# Editing an antibody Fv against prefoldin subunit 5

The target was prefoldin subunit 5 (PFD5) from Arabidopsis thaliana.

Target sequence: MASSSSRGEMEKMGIDQLKALKEQADLEVNLLQDSLNNIRTATVRLDAAAAALNDLSLRPQGKKMLVPLTASLYVPGTLDEADKVLVDIGTGYFIEKTMDDGKDYCQRKINLLKSNFDQLFEVAAKKKSVADEAGMVLQAKVKQLTAATTS

Starting Fv, numbered sequentially along each chain: VH: EVQLVESGGGLVRPGRSLRLSCTVSGFTFGDYAMSWVRQAPGKGLEWISFIRSKAYGGYTEYAASVKGRFTISRDDSKNIAYLQMNSLKTEDTAVYYCARDEDYGIYWEGYFDLWGQGTTVTVSS VL: DIQMTQSPSSLSASVGDRVTITCRTSQGISSALAWYQQKPGKAPKLLIFDASSLESGVPSRFSGSGSGTVFTLTISSLQPEDFAAYYCQQFNSYPLTFGQGTRLEIK

In silico complex, binder last:
């Protein structure tokens, strides 16, 4: 549905049309809120991964180990090369990066997630406004109908 | 099989409009961002637009050269991405490619691992 | 906007030669760089992503290196099928931008 639905257009709609509009808008808001929460969680995980990579770069051990840093970032392999990690790119593939490149990758993804969060938050707010306005118009129409039918 | 197929190109006069389509098969289209990239004859590649999934608000971006004239859209139920090109100019003459953004879920990268074969748009008097 | 400058713009080489193509960026992009090959009349094909990671199915004679503002694509031993145009592309920020291309021709 277009984000520019007006109050006047809603007031011309029937009760069934308003119910459908409100239900669809509510569903879209819920999906957008879930996505916002996922973005926030991913940002926290990438912050933690960047911190872990910084710690590893200060004191490489030269031992073989698998280091799962987050659900989205793993360091499987050895630390024989003090400045290299494997990064899970989300497809089941891992790519080799230096510790500095791994930190830069995390920061780049964090920046992208923050930008996406801001954009999505605006869309969610507009959709929420549509849902609220449809709800108010619907409530007013139901009250009119109920008053007309009670005697 | 995984593929992208562009269509809708042709010869048009300046000031006219065309709509390009990119038909997607072999992967879950609704989970991906999609871009349009064009190439003028004898020239290099130019990214022109992209659209995100509905889960991320269907957010769109445009290159300055086409902003206000071109509109990217998608119909996930049909597995088609569209590029509506209005007020066409002779400098819009190019092969237009659709391309899949290397992205899963809430992550996207901005490089293109899958390209269509392109559709040619010629804008000439 | 991040400007991408490839050098050389064109070069001639023989089968078996080692070739290096350079991409310079107007500002730092960390490792957010991809390389594409394009043969005449064909769509681009991804070779390298994240500056140095080889795409699946791409021959190992292709390699990428660099970080920040200077990146290279190397073909260690040219094959006849490698004569094509090559493009770098940054994906650090929008708008996404490409280098002007390097045409590799048979000598």
């Amino acid at each position: 549905m277009a984000s520019s639905s007006s109050r006047g257009e809603m007031e011309k709609m029937g009760i069934d049309q308003l119910k459908a509009l409100k239900e669809q808008a509510d569903l879209e808001v819920n999906l957008l809120q879930d996505s916002l929460n996922n973005i926030r969680t991913a940002t926290v995980r990438l912050d933690a991964a960047a911190a872990a990579l910084n710690d590893l770069s200060l004191r490489p051990q030269g031992k073989k180990m698998l280091v799962p840093l987050t659900a989205s970032l793993y360091v499987p392999g050895t630390l024989d090369e003090a400045d290299k990690v494997l990064v899970d790119i989300g497809t089941g593939y891992f790519i080799e990066k230096t510790m500095d490149d791994g930190k830069d990758y995390c920061q780049r993804k964090i920046n992208l997630l923050k930008s996406n969060f801001d954009q999505l938050f605006e869309v969610a707010a507009k959709k929420k406004s549509v849902a609220d306005e449809a709800g108010m118009v619907l409530q007013a129409k139901v009250k009119q109908l109920t008053a007309a039918t009670t005697s | 099989e995984v593929q992208l197929v562009e269509s809708g190109g042709g010869l048009v006069r300046p000031g006219r409009s065309l709509r390009l389509s990119c038909t997607v098969s072999g992967f879950t289209f609704g989970d991906y961002a999609m871009s349009w990239v064009r190439q003028a004859p004898g020239k290099g590649l130019e990214w022109i637009s992209f659209i995100r999934s509905k889960a991320y608000g269907g957010y769109t971006e445009y290159a300055a050269s086409v902003k206000g004239r071109f509109t990217i859209s998608r119909d996930d139920s049909k597995n088609i991405a569209y590029l509506q090109m209005n007020s066409l100019k002779t400098e819009d003459t190019a092969v237009y490619y659709c391309a899949r953004d290397e992205d899963y879920g809430i992550y996207w990268e901005g490089y293109f691992d899958l390209w269509g074969q392109g559709t040619t748009v010629t804008v000439s008097s | 906007d991040i400007q991408m400058t490839q050098s050389p713009s064109s070069l001639s080489a023989s089968v078996g030669d080692r070739v290096t193509i350079t991409c310079r960026t107007s500002q730092g992009i960390s490792s957010a760089l991809a390389w594409y090959q394009q043969k005449p009349g064909k769509a681009p094909k991804l070779l390298i992503f994240d500056a140095s990671s080889l795409e699946s199915g791409v021959p190992s004679r292709f390699s990428g290196s660099g970080s920040g503002t200077v990146f290279t694509l190397t073909i260690s031993s040219l094959q006849p099928e490698d004569f094509a145009a090559y493009y770098c592309q940054q994906f650090n920020s929008y708008p996404l931008t490409f280098g002007q291309g390097t045409r590799l021709e048979i000598k």

All structures and binding outcomes described here were computed rather than measured.

## 1. VH Y59T/Y104F

The first candidate, VH Y59T/Y104F, ranked slightly better than the start and became the parent sequence. The starting Fv could not be placed reliably, so its contacts were unknown. VH T59 in CDR-H2 now grazed target Q119 and V123, and VH F104 in CDR-H3 rested against target loop residue T91. Neither edit could be credited alone.

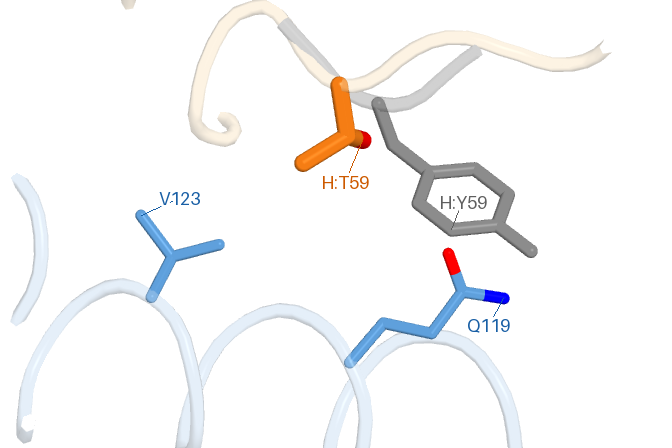
VH Y59T beside target Q119 and V123, with the old side chain gray, the new one orange and target residues blue. Each close-up shows one of several predicted models, with close polar atoms joined by dashes; the text goes by what most predictions agree on, which may be fewer bonds.

## 2. VH R52Y/T59R/F104Y

With VH R52Y/T59R/F104Y, predicted affinity fell slightly, and the parent sequence was kept. VH R52 in CDR-H2 had hydrogen-bonded to target N116 and Q119. The candidate had no dependable placement, so the fate of those bonds was unknown.

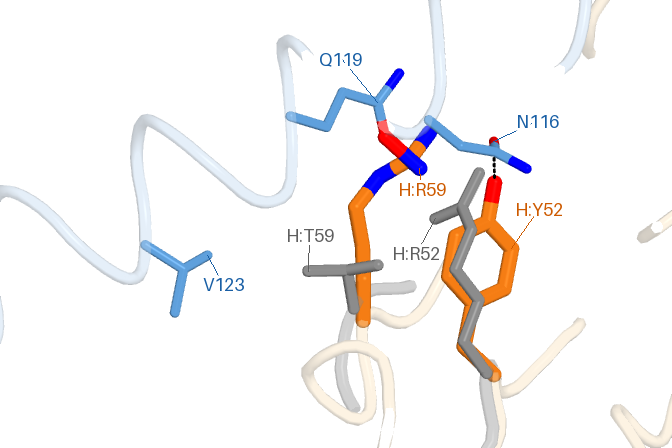
VH R52Y/T59R with target N116, Q119 and V123.

## 3. VH F104Y/Y107F

The CDR-H3 pair VH F104Y/Y107F ranked about level with the parent sequence and was dropped. VH Y104 only brushed target I89 and T91. VH F107 kept the tyrosine's contacts with target L46, K109 and L113 and added A42, suggesting that this largely nonpolar patch needed the ring more than its hydroxyl.

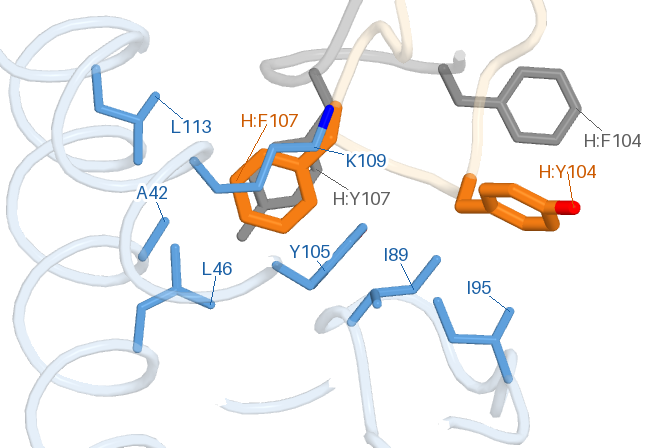
VH F104Y/Y107F with target residues including A42, L46, I89, K109 and L113.

## 4. VH A33Y/F104Y

VH A33Y/F104Y raised predicted affinity slightly and was carried forward. VH Y104 lay against target T91, as phenylalanine had. Neither residue at VH 33 in CDR-H1 made steady contact, although VH I106 gained packing against target A42. The larger side chain may have helped indirectly by supporting the binding loops.

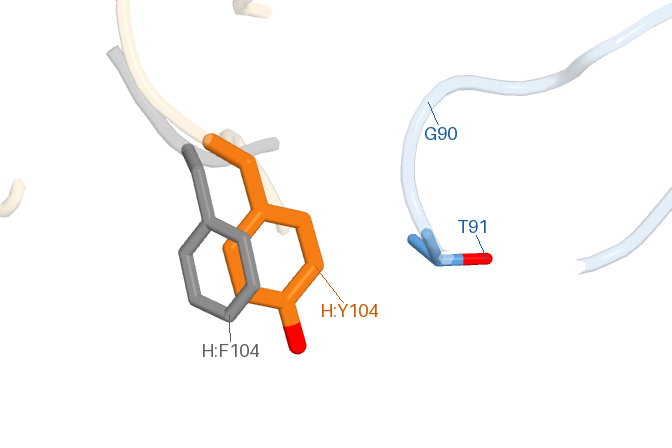
VH F104Y beside target G90 and T91.

## 5. VH Y33A and VL Y94W

Combining VH Y33A with VL Y94W in CDR-L3 left the ranking essentially unchanged, and neither edit was retained. Neither position engaged the target consistently, before or after. New packing of VH Y104 against target I89 and VH Y107 against target L112 brought no net benefit.

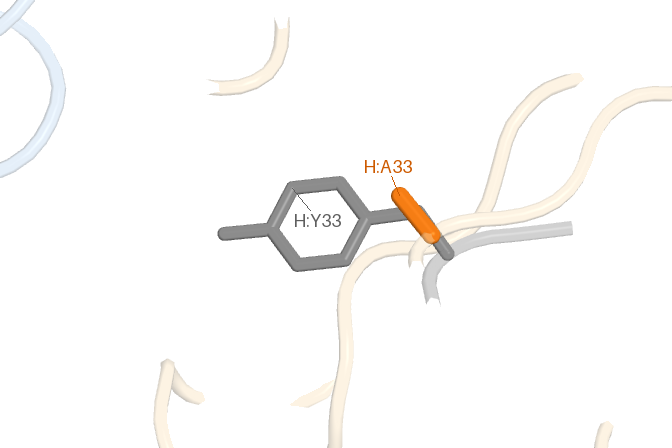
VH Y33A, with no target residue near enough to show.

## 6. VL D50E

VL D50E ranked far better and entered the parent sequence. In CDR-L2, aspartate had formed salt bridges with target K97 and R108. Glutamate paired with target R108 and K109 and lay against Y105 on the same helix. Its extra methylene probably let the same charge sit more favorably in this basic patch.

Elsewhere, hydrogen bonds appeared from VH Y56 to target N38 and from VL S30 to target D104, while packing against target A42, T91 and R108 was reduced.

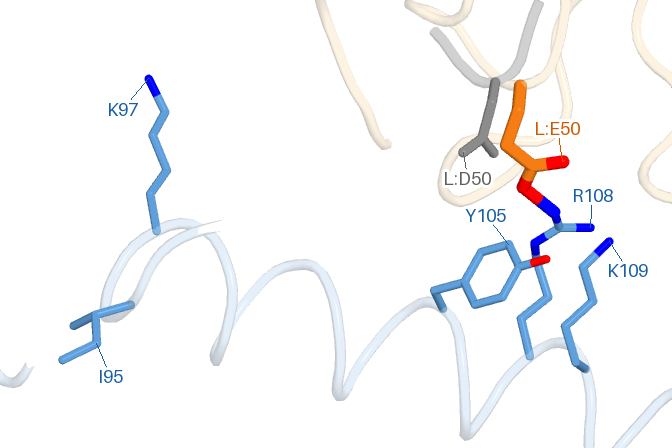
VL D50E among target I95, K97, Y105, R108 and K109.

## 7. VH Y33A/E61Y and VL E50D

Predicted affinity fell sharply with VH Y33A/E61Y plus VL E50D, and the candidate was discarded. VL D50 kept target Y105 and R108 but lost the salt bridge to K109. Framework position VH 61, previously unengaged, gained a hydrogen bond to target Q119, while VH Y56 lost its bond to target N38. Shortening the acid was a likely contributor, though not isolated here.

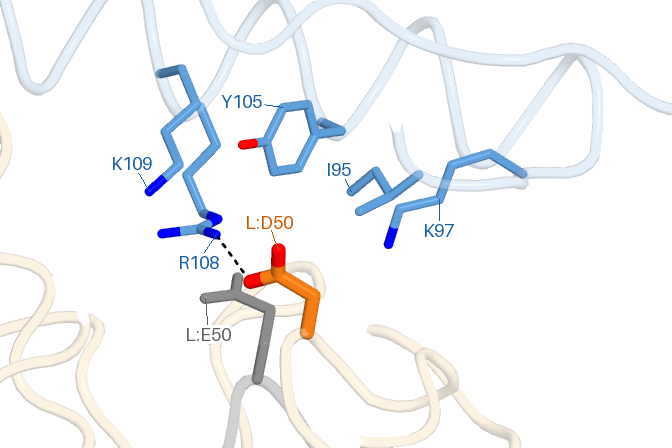
VL E50D with target I95, K97, Y105, R108 and K109.

## 8. VH Y33A/G58E and VL E50D

The candidate bearing VH Y33A/G58E and VL E50D ranked worse and was set aside. VL D50 paired with target K97 in place of R108 and K109, and the Fv shifted on the target. Neither VH position made steady contact before or after. The shorter acid was again a plausible cause, although the VH edits could have contributed.

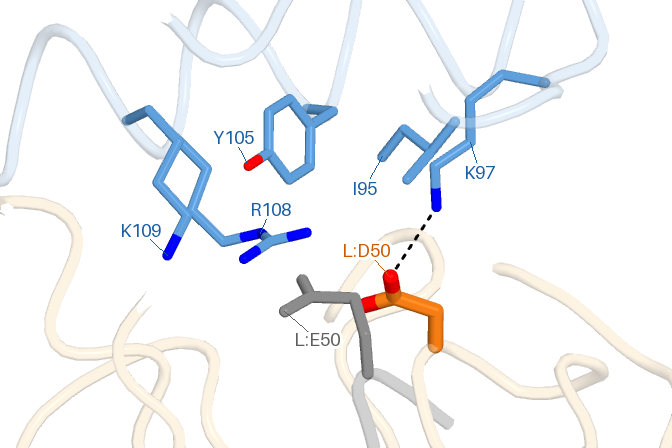
VL E50D near target I95, K97, Y105, R108 and K109.

## 9. VH T59I/Y104E

Predicted affinity rose slightly with VH T59I/Y104E, which became the parent sequence. Threonine had only grazed target V123, whereas isoleucine packed against Q119 and V123, plausibly because it offered the helix more nonpolar surface. VH E104 settled against target G90 and T91, where the tyrosine no longer made steady contact. Some CDR-H3 contacts with target L112, N116 and Q119 were lost, perhaps limiting the pair's gain.

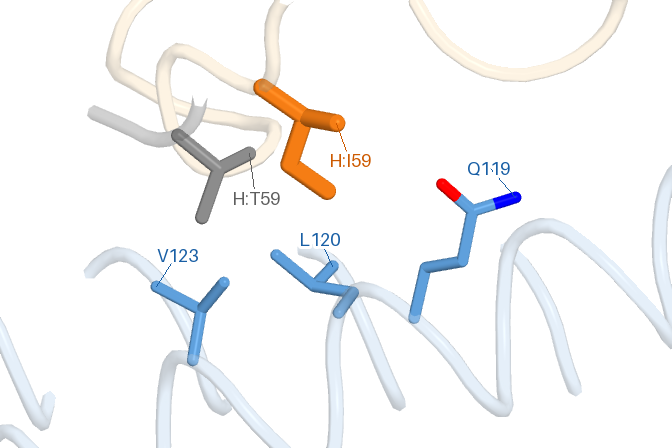
VH T59I beside target Q119, L120 and V123.

## 10. VH G58Y and VL S53I

VH G58Y with VL S53I made no appreciable difference to the ranking and was not adopted. VH Y58, like glycine, found no lasting partner. In CDR-L2, VL I53 turned a glancing contact with target I95 into packing against I89 and I95, without evident benefit.

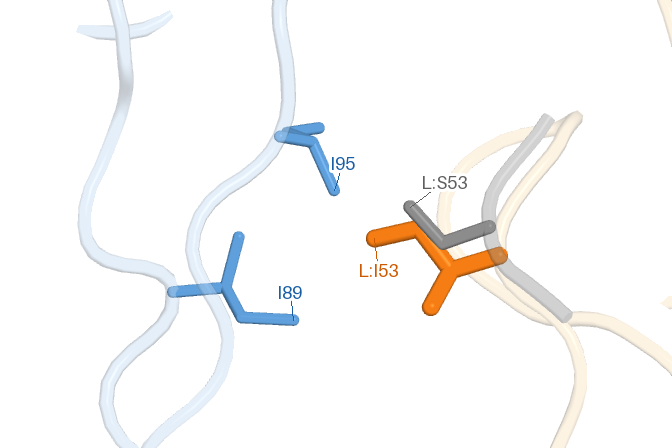
VL S53I beside target I89 and I95.

## 11. VH D103G

After VH D103G, predicted affinity held about steady, and the parent sequence stood. The CDR-H3 aspartate had no stable target contact, and glycine merely skimmed target T91, suggesting that this side chain contributed little.

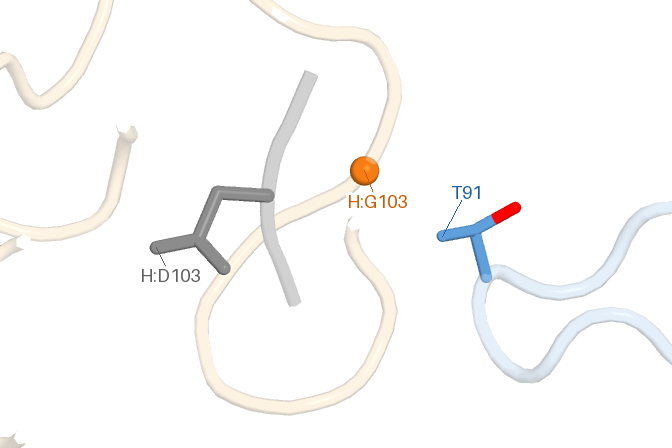
VH D103G near target T91.

## 12. VH Y33T

VH Y33T ranked worse and was rejected. Neither side chain touched the target steadily, so direct contacts did not explain the result. VH A55, I59 and Y107 lost packing against target L31, V123 and L46, respectively, hinting at an indirect effect on the loops.

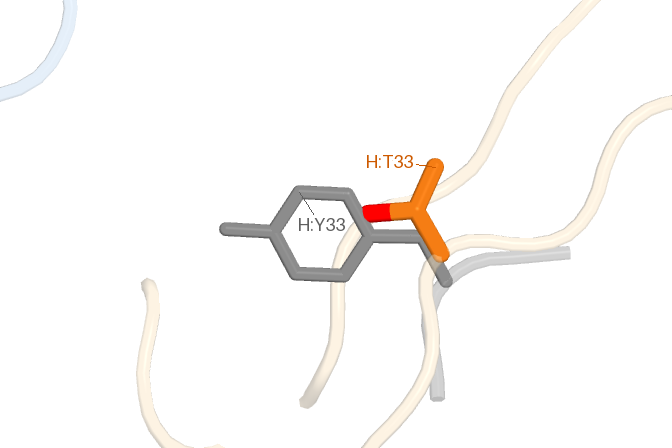
VH Y33T, with no target residue within drawing range.

## 13. VH R52Y

On its own, VH R52Y lowered predicted affinity, so arginine stayed. Tyrosine preserved the hydrogen bond to target N116 and added packing there, but nearby VH A55 and Y56 lost their contacts with target L31 and L120. The rigid ring may have fitted CDR-H2 less well than flexible arginine.

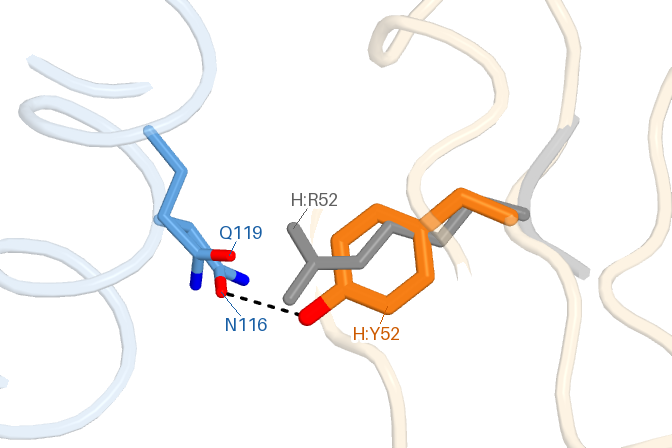
VH R52Y beside target N116 and Q119.

## 14. VL S53I

Tested alone, VL S53I ranked on a par with the parent sequence and was not kept. Isoleucine packed against target I89, Y93 and I95, where serine had scarcely reached I95. However, VL E50 lost its packing against target I95 and Y105, so the edit may simply have traded contacts.

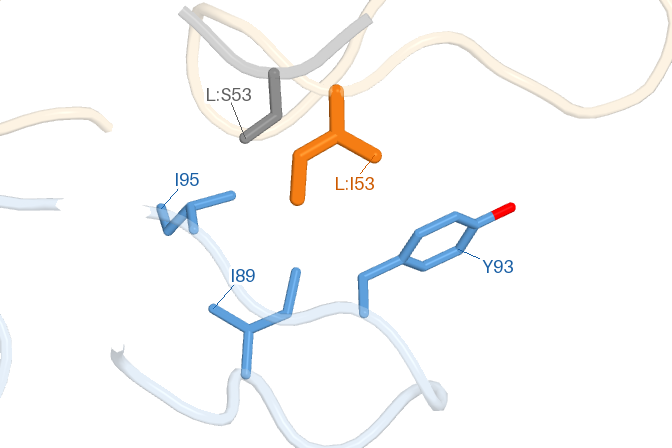
VL S53I with target I89, Y93 and I95.

## Best design and target preferences

Candidate 9 was the best overall and ranked far better than the start. It carried VH A33Y/Y59I/Y104E and VL D50E, and its interface was predicted with moderate confidence.

Final sequence: VH: EVQLVESGGGLVRPGRSLRLSCTVSGFTFGDYYMSWVRQAPGKGLEWISFIRSKAYGGITEYAASVKGRFTISRDDSKNIAYLQMNSLKTEDTAVYYCARDEDEGIYWEGYFDLWGQGTTVTVSS VL: DIQMTQSPSSLSASVGDRVTITCRTSQGISSALAWYQQKPGKAPKLLIFEASSLESGVPSRFSGSGSGTVFTLTISSLQPEDFAAYYCQQFNSYPLTFGQGTRLEIK

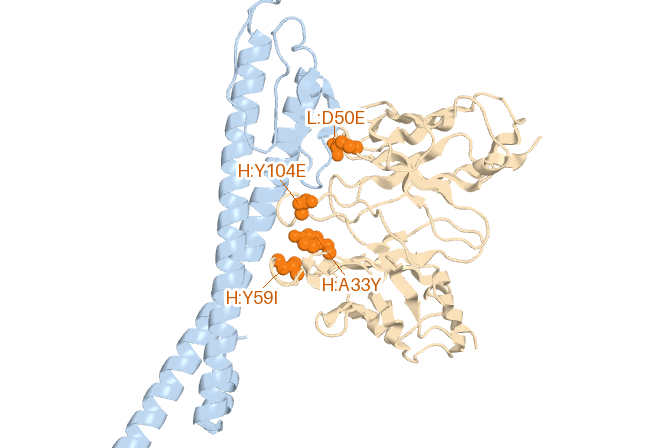
The final complex, with the target pale blue, the binder pale orange and side chains that differ from the start as orange spheres.

Above all, the predictions favored glutamate at VL 50, facing the target's basic patch. In the final model it formed salt bridges with target K97 and R108, while VH E109 paired with target K109. An aromatic ring at VH 107 covered target L46 and L113, with VH I106 also against L113. In CDR-H2, arginine was preferred at VH 52 opposite target N116, and the unedited VH A55 and Y56 lay along target L31, S35, I39 and L120.

Isoleucine at VH 59 and glutamate at VH 104 were modestly favored as a pair. Tyrosine outranked threonine at VH 33 despite lacking steady contact, although alanine was tolerated in one combination. The predictions argued against aspartate at VL 50, tyrosine at VH 52 and threonine at VH 33, and gave no reward for added nonpolar packing at VL 53.